# Mutations in a minibinder against YisX

The target is the uncharacterized *Bacillus subtilis* protein YisX.

Target sequence: MNKIAIQKPNIPENLQTADFHDAVTQDDVISMHLFEDCTICGEDIERLCVEKTVFRNVVFIDVSFRHIELTDVIFEKCDLSNADFSGAVIHRTSVKQSKMVGMNVAEATLRNVSFEECHGHFSSFSYSNMKQVRFDHCALMQSECSDTVLQQTHFDGCELEGASFTGTSLQNMDISTCRFEQLHVSLDKLKGCKIAPEHAIAFARALGAVIV

Starting binder: MDAREVAERIAEALEEHGYEVEVSVLPDLDDFVYEQAYADFEVDEDELDEVREVVEELAEELKEEIGDDSLRVNLNTRYIGGELKAFVNVRVRK

Predicted starting complex, target first:
């Protein structure tokens, strides 16, 4: 049996290095680049297309990349906090050991995407479609995953305190390895959701029980 | 002044306006340029203009103290579980 059926980014070994403005073509495309140890600040590019590219130790400040298209991309040790990627289309992308506080990934489509050891407090994935996505040991406290479609999507060892899945089906999802005392859910969308014994108290409270 | 201290100063100002504010600090990696903290609290939509004024005024004062390019302060909001939450993200250059 294959472990998580998530395709990894396919990136060539020989990547170009350039300043961000030099890397972006006239058609708003970045291809086969490495950005390392730099800051990308104040950029506003709708429908930026990024492919076969690595961002390592990059800080994004005041960036708006609405409807960004990512294909075969790696973000490692990046600061994506408050970045606007709303409406994104993300394929075969890996985000590792990165900050994503308040990052906007709402209304996005994610396919073959992994988030590993990320800090995504207050991040938003609402109104998104996820297929073959994994969140592995991520901090997602008070994040928004409302009205989102989750297919073959896994949360392993994540911190989910106060996160919202309202309007999102958790049917047959396994969140038993995650940590939370309160989780916002739609009670009619939990059939077959696997939880740890300690999680049952959170749902009893959601039903109005008082725990003594 | 580091990110925790800035976030705590912002939290104190907001607490004087009646908000219950929680401050959190993010883990810092060797290669990150900025330390990062945030302050979060519940807010009503009709209070956002006042909250923004408090945060922006204090942020400008603190930028004069520690350097314009050394401090980034962002106020954002999210509806979470039917309640409007505000968070102030603080980055301070190391």
């Amino acid at each position: 049996m294959n472990k998580i059926a998530i395709q990894k980014p396919n990136i060539p070994e020989n990547l170009q290095t350039a300043d961000f403005h030099d890397a972006v073509t006239q058609d708003d495309v970045i291809s086969m680049h490495l950005f390392e140890d730099c800051t990308i600040c104040g950029e506003d590019i709708e429908r930026l297309c990024v492919e076969k590219t690595v961002f390592r130790n990059v800080v994004f400040i005041d960036v708006s990349f609405r409807h960004i298209e990512l294909t075969d991309v790696i973000f490692e040790k990046c600061d994506l906090s408050n970045a606007d990627f709303s409406g994104a289309v993300i394929h075969r992308t890996s985000v590792k050991q990165s900050k994503m506080v308040g990052m906007n990934v709402a209304e996005a489509t994610l396919r073959n995407v992994s988030f590993e050891e990320c800090h995504g407090h207050f991040s938003s994935f609402s109104y998104s479609n996820m297929k073959q996505v994994r969140f592995d040991h991520c901090a997602l406290m008070q994040s928004e995953c409302s009205d989102t479609v989750l297919q073959q999507t896994h949360f392993d060892g994540c911190e989910l305190e106060g996160a919202s899945f309202t309007g999102t089906s958790l049917q047959n999802m396994d969140i038993s390895t995650c940590r939370f005392e309160q989780l916002h859910v739609s009670l009619d969308k939990l059939k077959g959701c696997k939880i740890a014994p300690e999680h049952a108290i959170a749902f009893a409270r959601a039903l109005g029980a008082v725990i003594v | 002044m580091d990110a925790r201290e800035v976030a705590e100063r912002i939290a104190e100002a907001l607490e004087e306006h009646g908000y219950e504010v929680e401050v959190s600090v993010l883990p810092d990696l060797d290669d990150f340029v900025y330390e990062q903290a945030y302050a979060d609290f519940e807010v009503d939509e009709d209070e956002l203009d006042e909250v923004r004024e408090v945060v922006e005024e204090l942020a400008e004062e603190l930028k004069e103290e520690i350097g314009d390019d050394s401090l980034r302060v962002n106020l954002n909001t999210r509806y979470i579980g039917g309640e409007l939450k505000a968070f102030v993200n603080v980055r301070v250059r190391k």

Every structure and binding effect described here is computed, not measured.

## Asn74Gln + Ile80Asn

Asn74Gln + Ile80Asn leaves predicted binding essentially unchanged. On binder strand 3, the longer Gln74 hydrogen-bonds to target Asp62 and Asn82, while Asn80 trades contact with target Phe122 for hydrogen bonds around Gln142. Polar gains may offset lost nonpolar contact. The starting binder remains the working design.

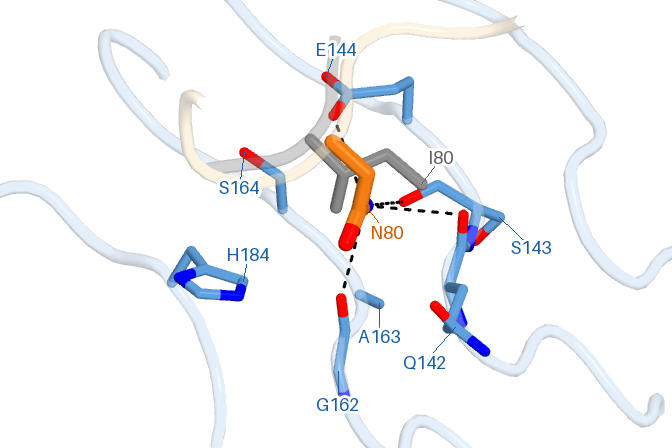
Ile80Asn near target Gln142, Ser143 and Glu144, with the old side chain gray, the new one orange and target residues blue. In every panel, a dashed line is a polar contact in that particular model; some don't hold up in repeat predictions, and the text doesn't count them.

## Asp40Leu + Ile80Tyr

Computed binding goes down with Asp40Leu + Ile80Tyr, and the variant is dropped. Leu40, on strand 2, still touches target Phe122 but cannot reproduce aspartate's hydrogen bond to Gln142. Tyr80 keeps isoleucine's partners and adds target Ser164. Binder loop contacts with target His119 and Asn57 disappear, so the bulkier pair may shift the binder.

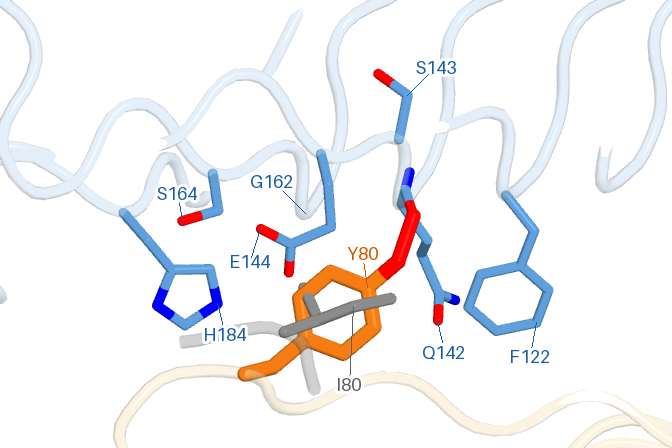
Ile80Tyr beside target Phe122, Gln142, Glu144 and Ser164.

## Val33Ile + Asp40Thr

Val33Ile + Asp40Thr is predicted to be tolerated, without benefit, and is not kept. Loop residue 33 meets target Val59 either way. Thr40 stays against target Phe122 while losing the hydrogen bond to Gln142, which suggests that this bond is dispensable.

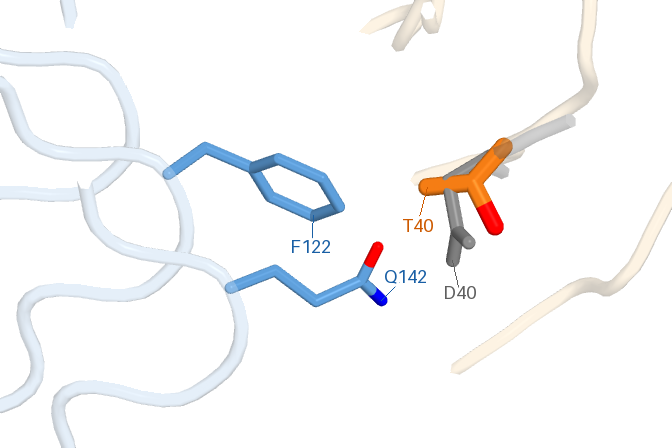
Asp40Thr with target Phe122 and Gln142.

## Lys85Asn + Arg91Tyr

Lys85Asn + Arg91Tyr is predicted to weaken binding greatly and is discarded. On strand 4 of the working design, Lys85 hydrogen-bonds to target Gln142, while Arg91 pairs with target Asp79 and bonds to the Ser81 backbone. Losing these long, positive side chains plausibly removes anchors, but the variant cannot be placed reliably enough to assign contacts.

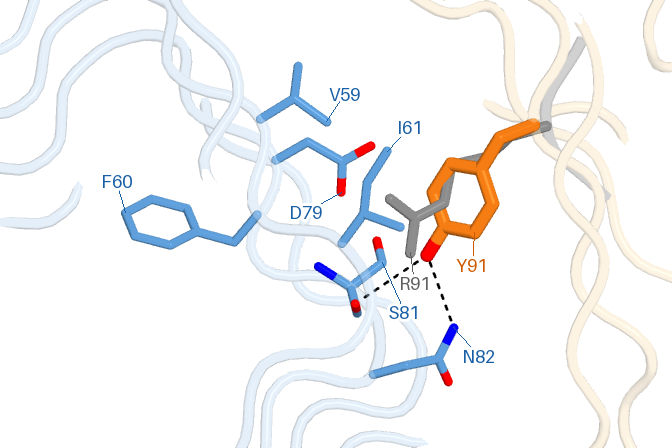
Arg91Tyr near target Ile61, Asp79 and Ser81.

## Tyr38Phe + Phe87Trp

The modelled interaction gets stronger with Tyr38Phe + Phe87Trp, which becomes the working design. On strand 2, Phe38 gives up a hydrogen bond to target His121, stays against His121 and Phe122, and adds Val101. On strand 4, Trp87 retains target Gly102 and Phe122, and its ring NH bonds to Asn82. Either mutation, or both, may improve the fit around this aromatic patch.

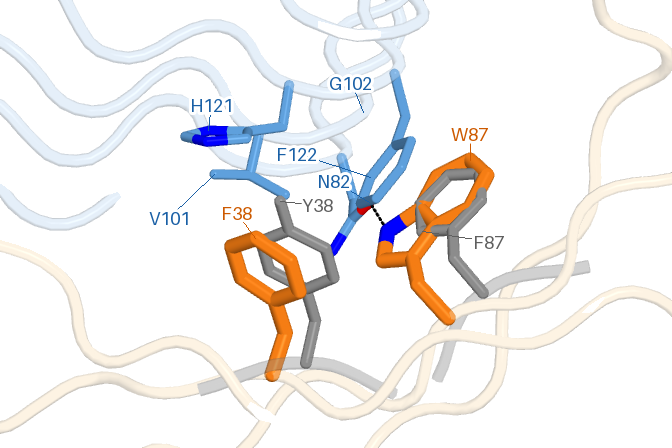
Tyr38Phe + Phe87Trp among target Asn82, Val101, Gly102, His121 and Phe122.

## Gly81Arg + Arg91Leu

Predicted binding is sharply reduced by Gly81Arg + Arg91Leu, and neither is retained. The binder's loop Gly81 previously bonded through its backbone to target Glu144, and leucine cannot replace Arg91's salt bridge to target Asp79. No dependable bound structure emerges. Arg91 loss is common to both such failures, making it a likely cause, although replacing a flexible glycine could also hurt.

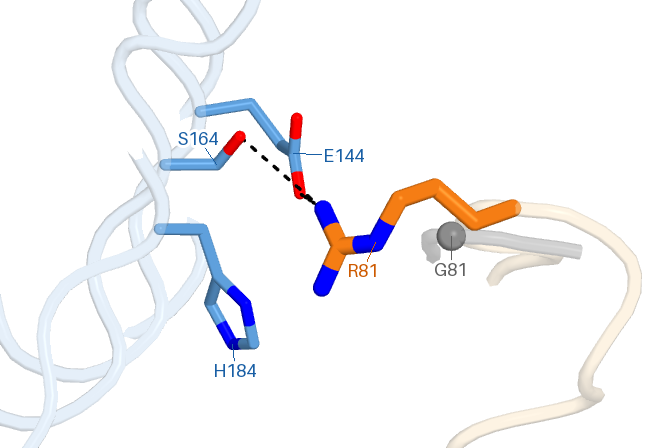
Gly81Arg near target Glu144, Ser164 and His184, with the old binder superimposed on the new pose.

## Leu26Glu + Asp40Val

Leu26Glu + Asp40Val is predicted to be highly damaging and is rejected. Loop Leu26 lies against target Lys99 and Val101; glutamate keeps Val101 and hydrogen-bonds to His119 and His121. Val40 preserves contact with target Phe122. Partly burying a charge may be costly, but the contacts alone do not explain so large a decline.

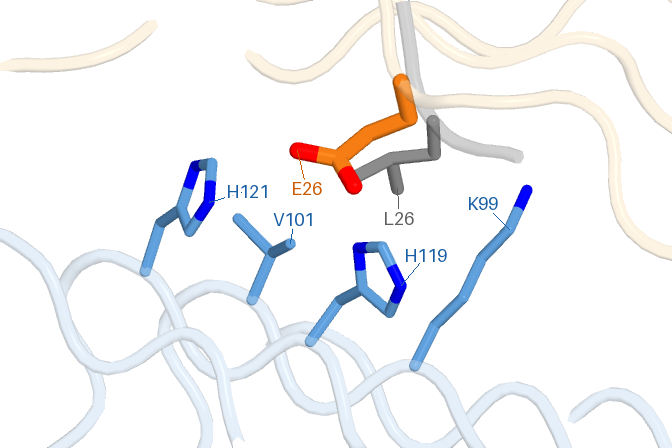
Leu26Glu beside target Lys99, Val101, His119 and His121.

## Asp31Gln + Arg72Met

Computed binding holds steady with Asp31Gln + Arg72Met, so the working design stands. Loop Gln31 keeps the backbone hydrogen bond to target Asn57 and adds one through its side chain. Met72, on strand 3, touches target Ile61 as arginine did. The extra bond may merely replace one with water.

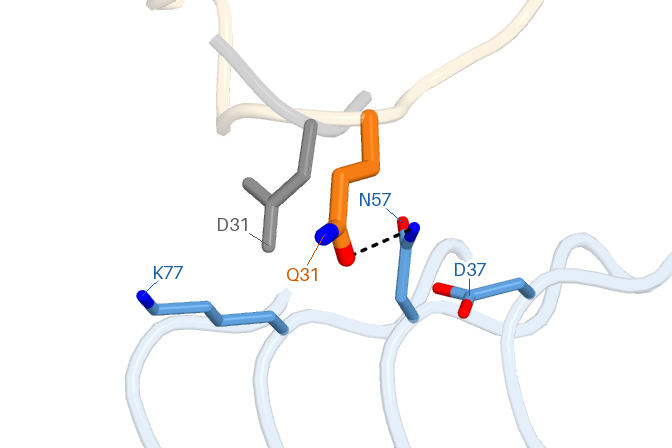
Asp31Gln with target Asp37, Asn57 and Lys77.

## Phe32Glu + Asn74Gln

Phe32Glu + Asn74Gln is predicted to strengthen binding, and both mutations are carried forward. Loop Phe32 rested against target Lys77 and Lys99; glutamate complements this positive patch with a salt bridge to Lys99. Gln74 hydrogen-bonds to target Asn82, which the shorter asparagine did not. Asn74Gln appeared earlier in a neutral pair, hinting that Glu32 matters, but the different partner and background leave the credit uncertain.

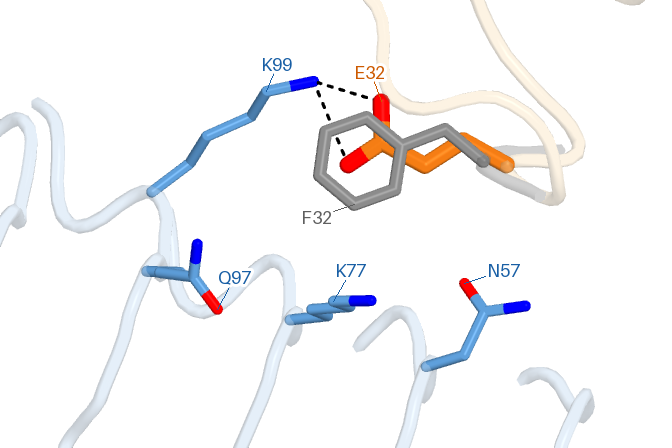
Phe32Glu near target Lys77 and Lys99.

## Asp31His + Gln36Arg

With Asp31His + Gln36Arg the modelled interaction gets weaker, and the pair is set aside. His31 preserves the backbone bond to target Asn57. On strand 2, Arg36 turns glutamine's hydrogen bond to target Asp79 into a salt bridge and keeps Ser81. Added positive charge may nevertheless be unwelcome beside target Lys99, especially as binder Arg91 already pairs with that aspartate.

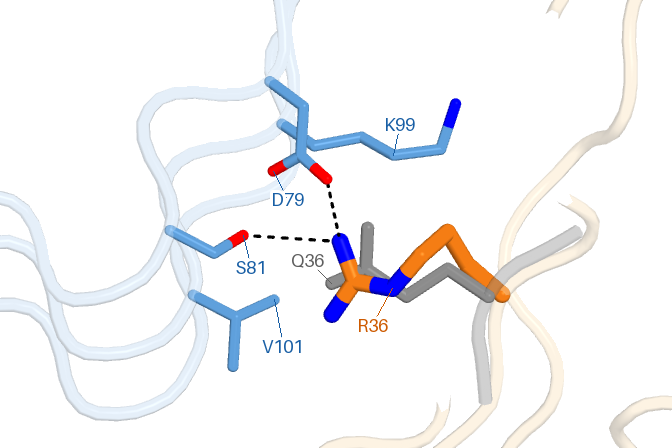
Gln36Arg among target Asp79, Ser81, Lys99 and Val101.

## Val33Leu + Asn89Thr

Predicted binding is slightly improved by Val33Leu + Asn89Thr, and both join the working design. Val33 no longer had a consistent partner, whereas the longer leucine reaches target Cys38 and Val59. On strand 4, Thr89 replaces asparagine's glancing contacts with a hydrogen bond to target Asn82. Either could account for the small gain.

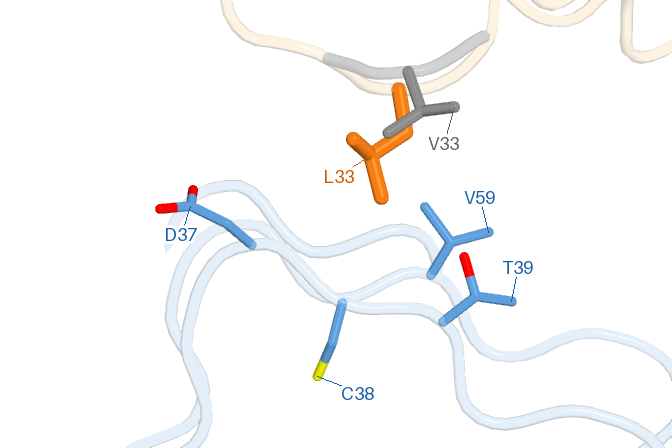
Val33Leu beside target Cys38 and Val59.

## Arg72Phe + Leu75Phe

Arg72Phe + Leu75Phe makes little difference to computed binding and is not adopted. Arg72 only grazes target Cys41 and Ile61, while phenylalanine settles against Ile61, apparently to little effect. Position 75, also on strand 3, has no lasting target contact with either side chain.

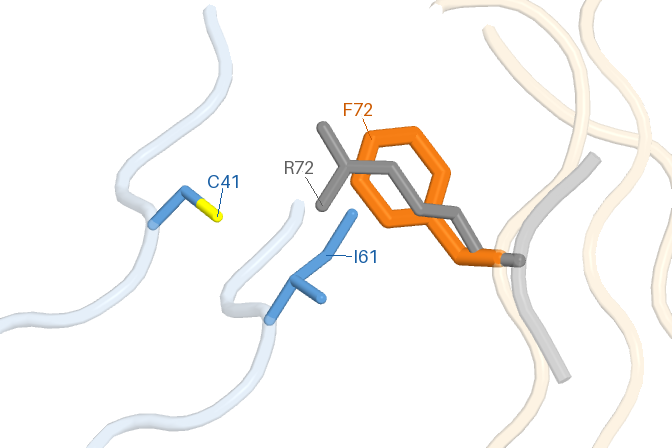
Arg72Phe with target Cys41 and Ile61.

## Asp40Ser + Arg72Phe

Asp40Ser + Arg72Phe is predicted to be neutral, leaving the working design in place. Phe72 again meets target Ile61, and Ser40 maintains contact with target Phe122. Like threonine earlier, serine suggests that position 40 can do without its charge.

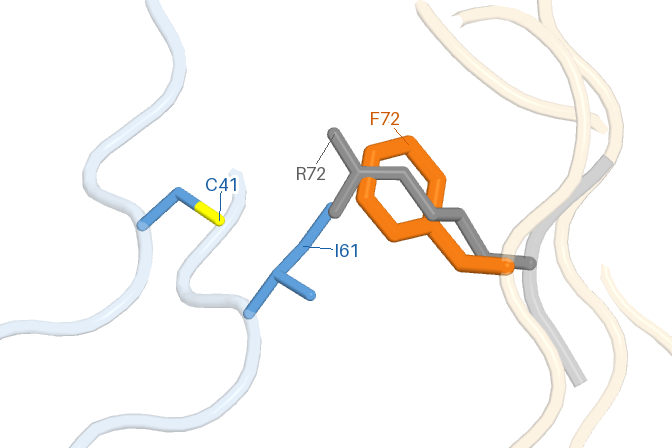
Arg72Phe next to target Cys41 and Ile61.

## Arg78Ile + Ile80Arg

Arg78Ile + Ile80Arg reduces predicted binding and is dropped. From strand 3, Arg78 hydrogen-bonds to the target backbone at Gly102 and Phe122; isoleucine cannot, and only brushes the surface. Arg80 gains a salt bridge to target Glu144 but leaves Phe122, and binder Gly81 loses its backbone bond. The new charge pair seems insufficient compensation.

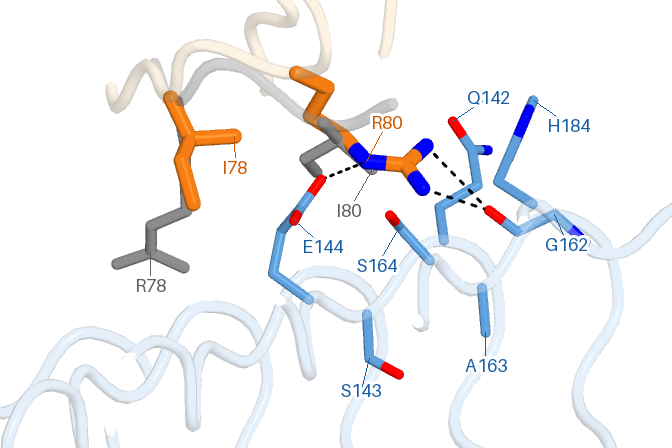
Arg78Ile + Ile80Arg near target Gln142, Glu144 and Gly162.

## Ile66Val + Arg72Phe

The modelled interaction is about as strong with Ile66Val + Arg72Phe, which is not kept. Position 66, in helix 2, does not engage the target before or after. Phe72 once more lies against target Ile61, supporting the inference that this contact adds little.

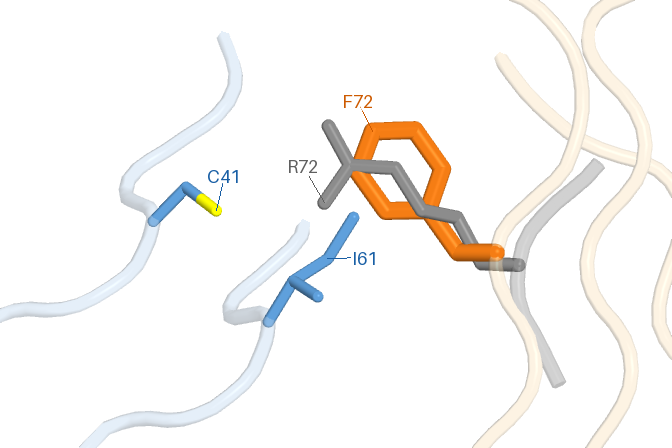
Arg72Phe alongside target Cys41 and Ile61.

## Gln74Tyr + Arg78Ser

Computed binding goes down with Gln74Tyr + Arg78Ser, so neither is retained. Tyr74 touches target Asp62 but gives up the hydrogen bond to Asn82, as does binder Trp87. Ser78 appears too short to reach the target backbone that arginine held. Both sets of lost bonds may contribute.

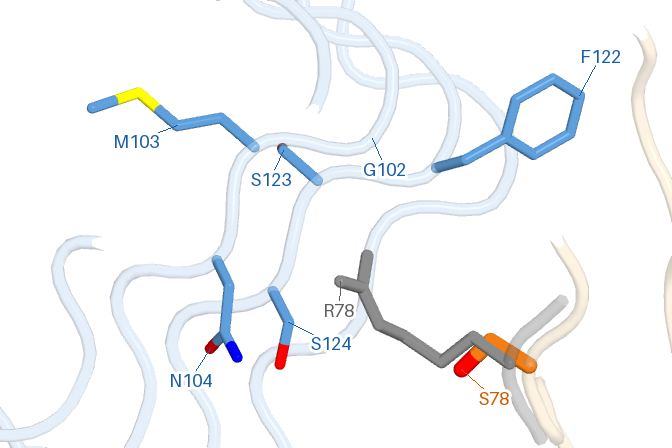
Arg78Ser with target Gly102, Phe122 and Ser124.

## What the predictions favor against YisX

The best design carries Phe32Glu + Val33Leu + Tyr38Phe + Asn74Gln + Phe87Trp + Asn89Thr, and its predicted binding is far stronger than that of the starting binder.

Final sequence: MDAREVAERIAEALEEHGYEVEVSVLPDLDDELYEQAFADFEVDEDELDEVREVVEELAEELKEEIGDDSLRVQLNTRYIGGELKAWVTVRVRK

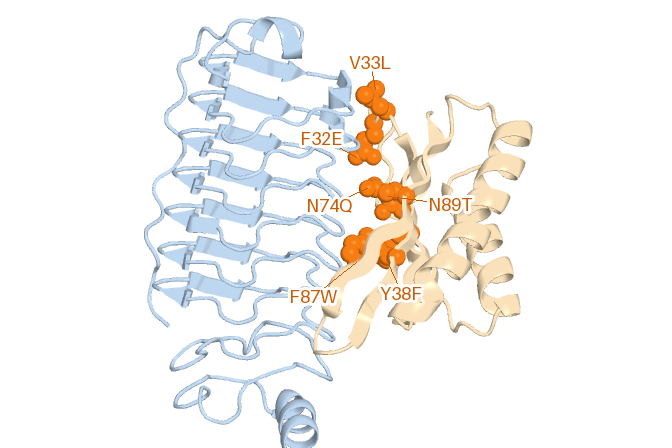
The final complex, with YisX pale blue, the binder pale orange and mutated side chains as orange spheres.

Because mutations came in pairs, individual preferences are inferences. The predictions favor aromatic binder residues, Phe38 and Trp87, around target Phe122, and hydrogen bonds from Gln74, Trp87 and Thr89 to target Asn82. In the binder's loop, they favor acidic Glu32 facing target Lys99, with nonpolar Leu26 and Leu33 against target Val101 and Val59, respectively. Binder Arg78 and Arg91 appear to be anchors: both bond to the target backbone, and the latter also pairs with target Asp79.

Binder position 72 tolerates methionine or phenylalanine, and position 40 accepts small polar side chains. The predictions disfavor variants that remove either anchoring arginine, put glutamate at 26 or arginine at 36, or make position 40 hydrophobic, even when new hydrogen bonds or salt bridges appear.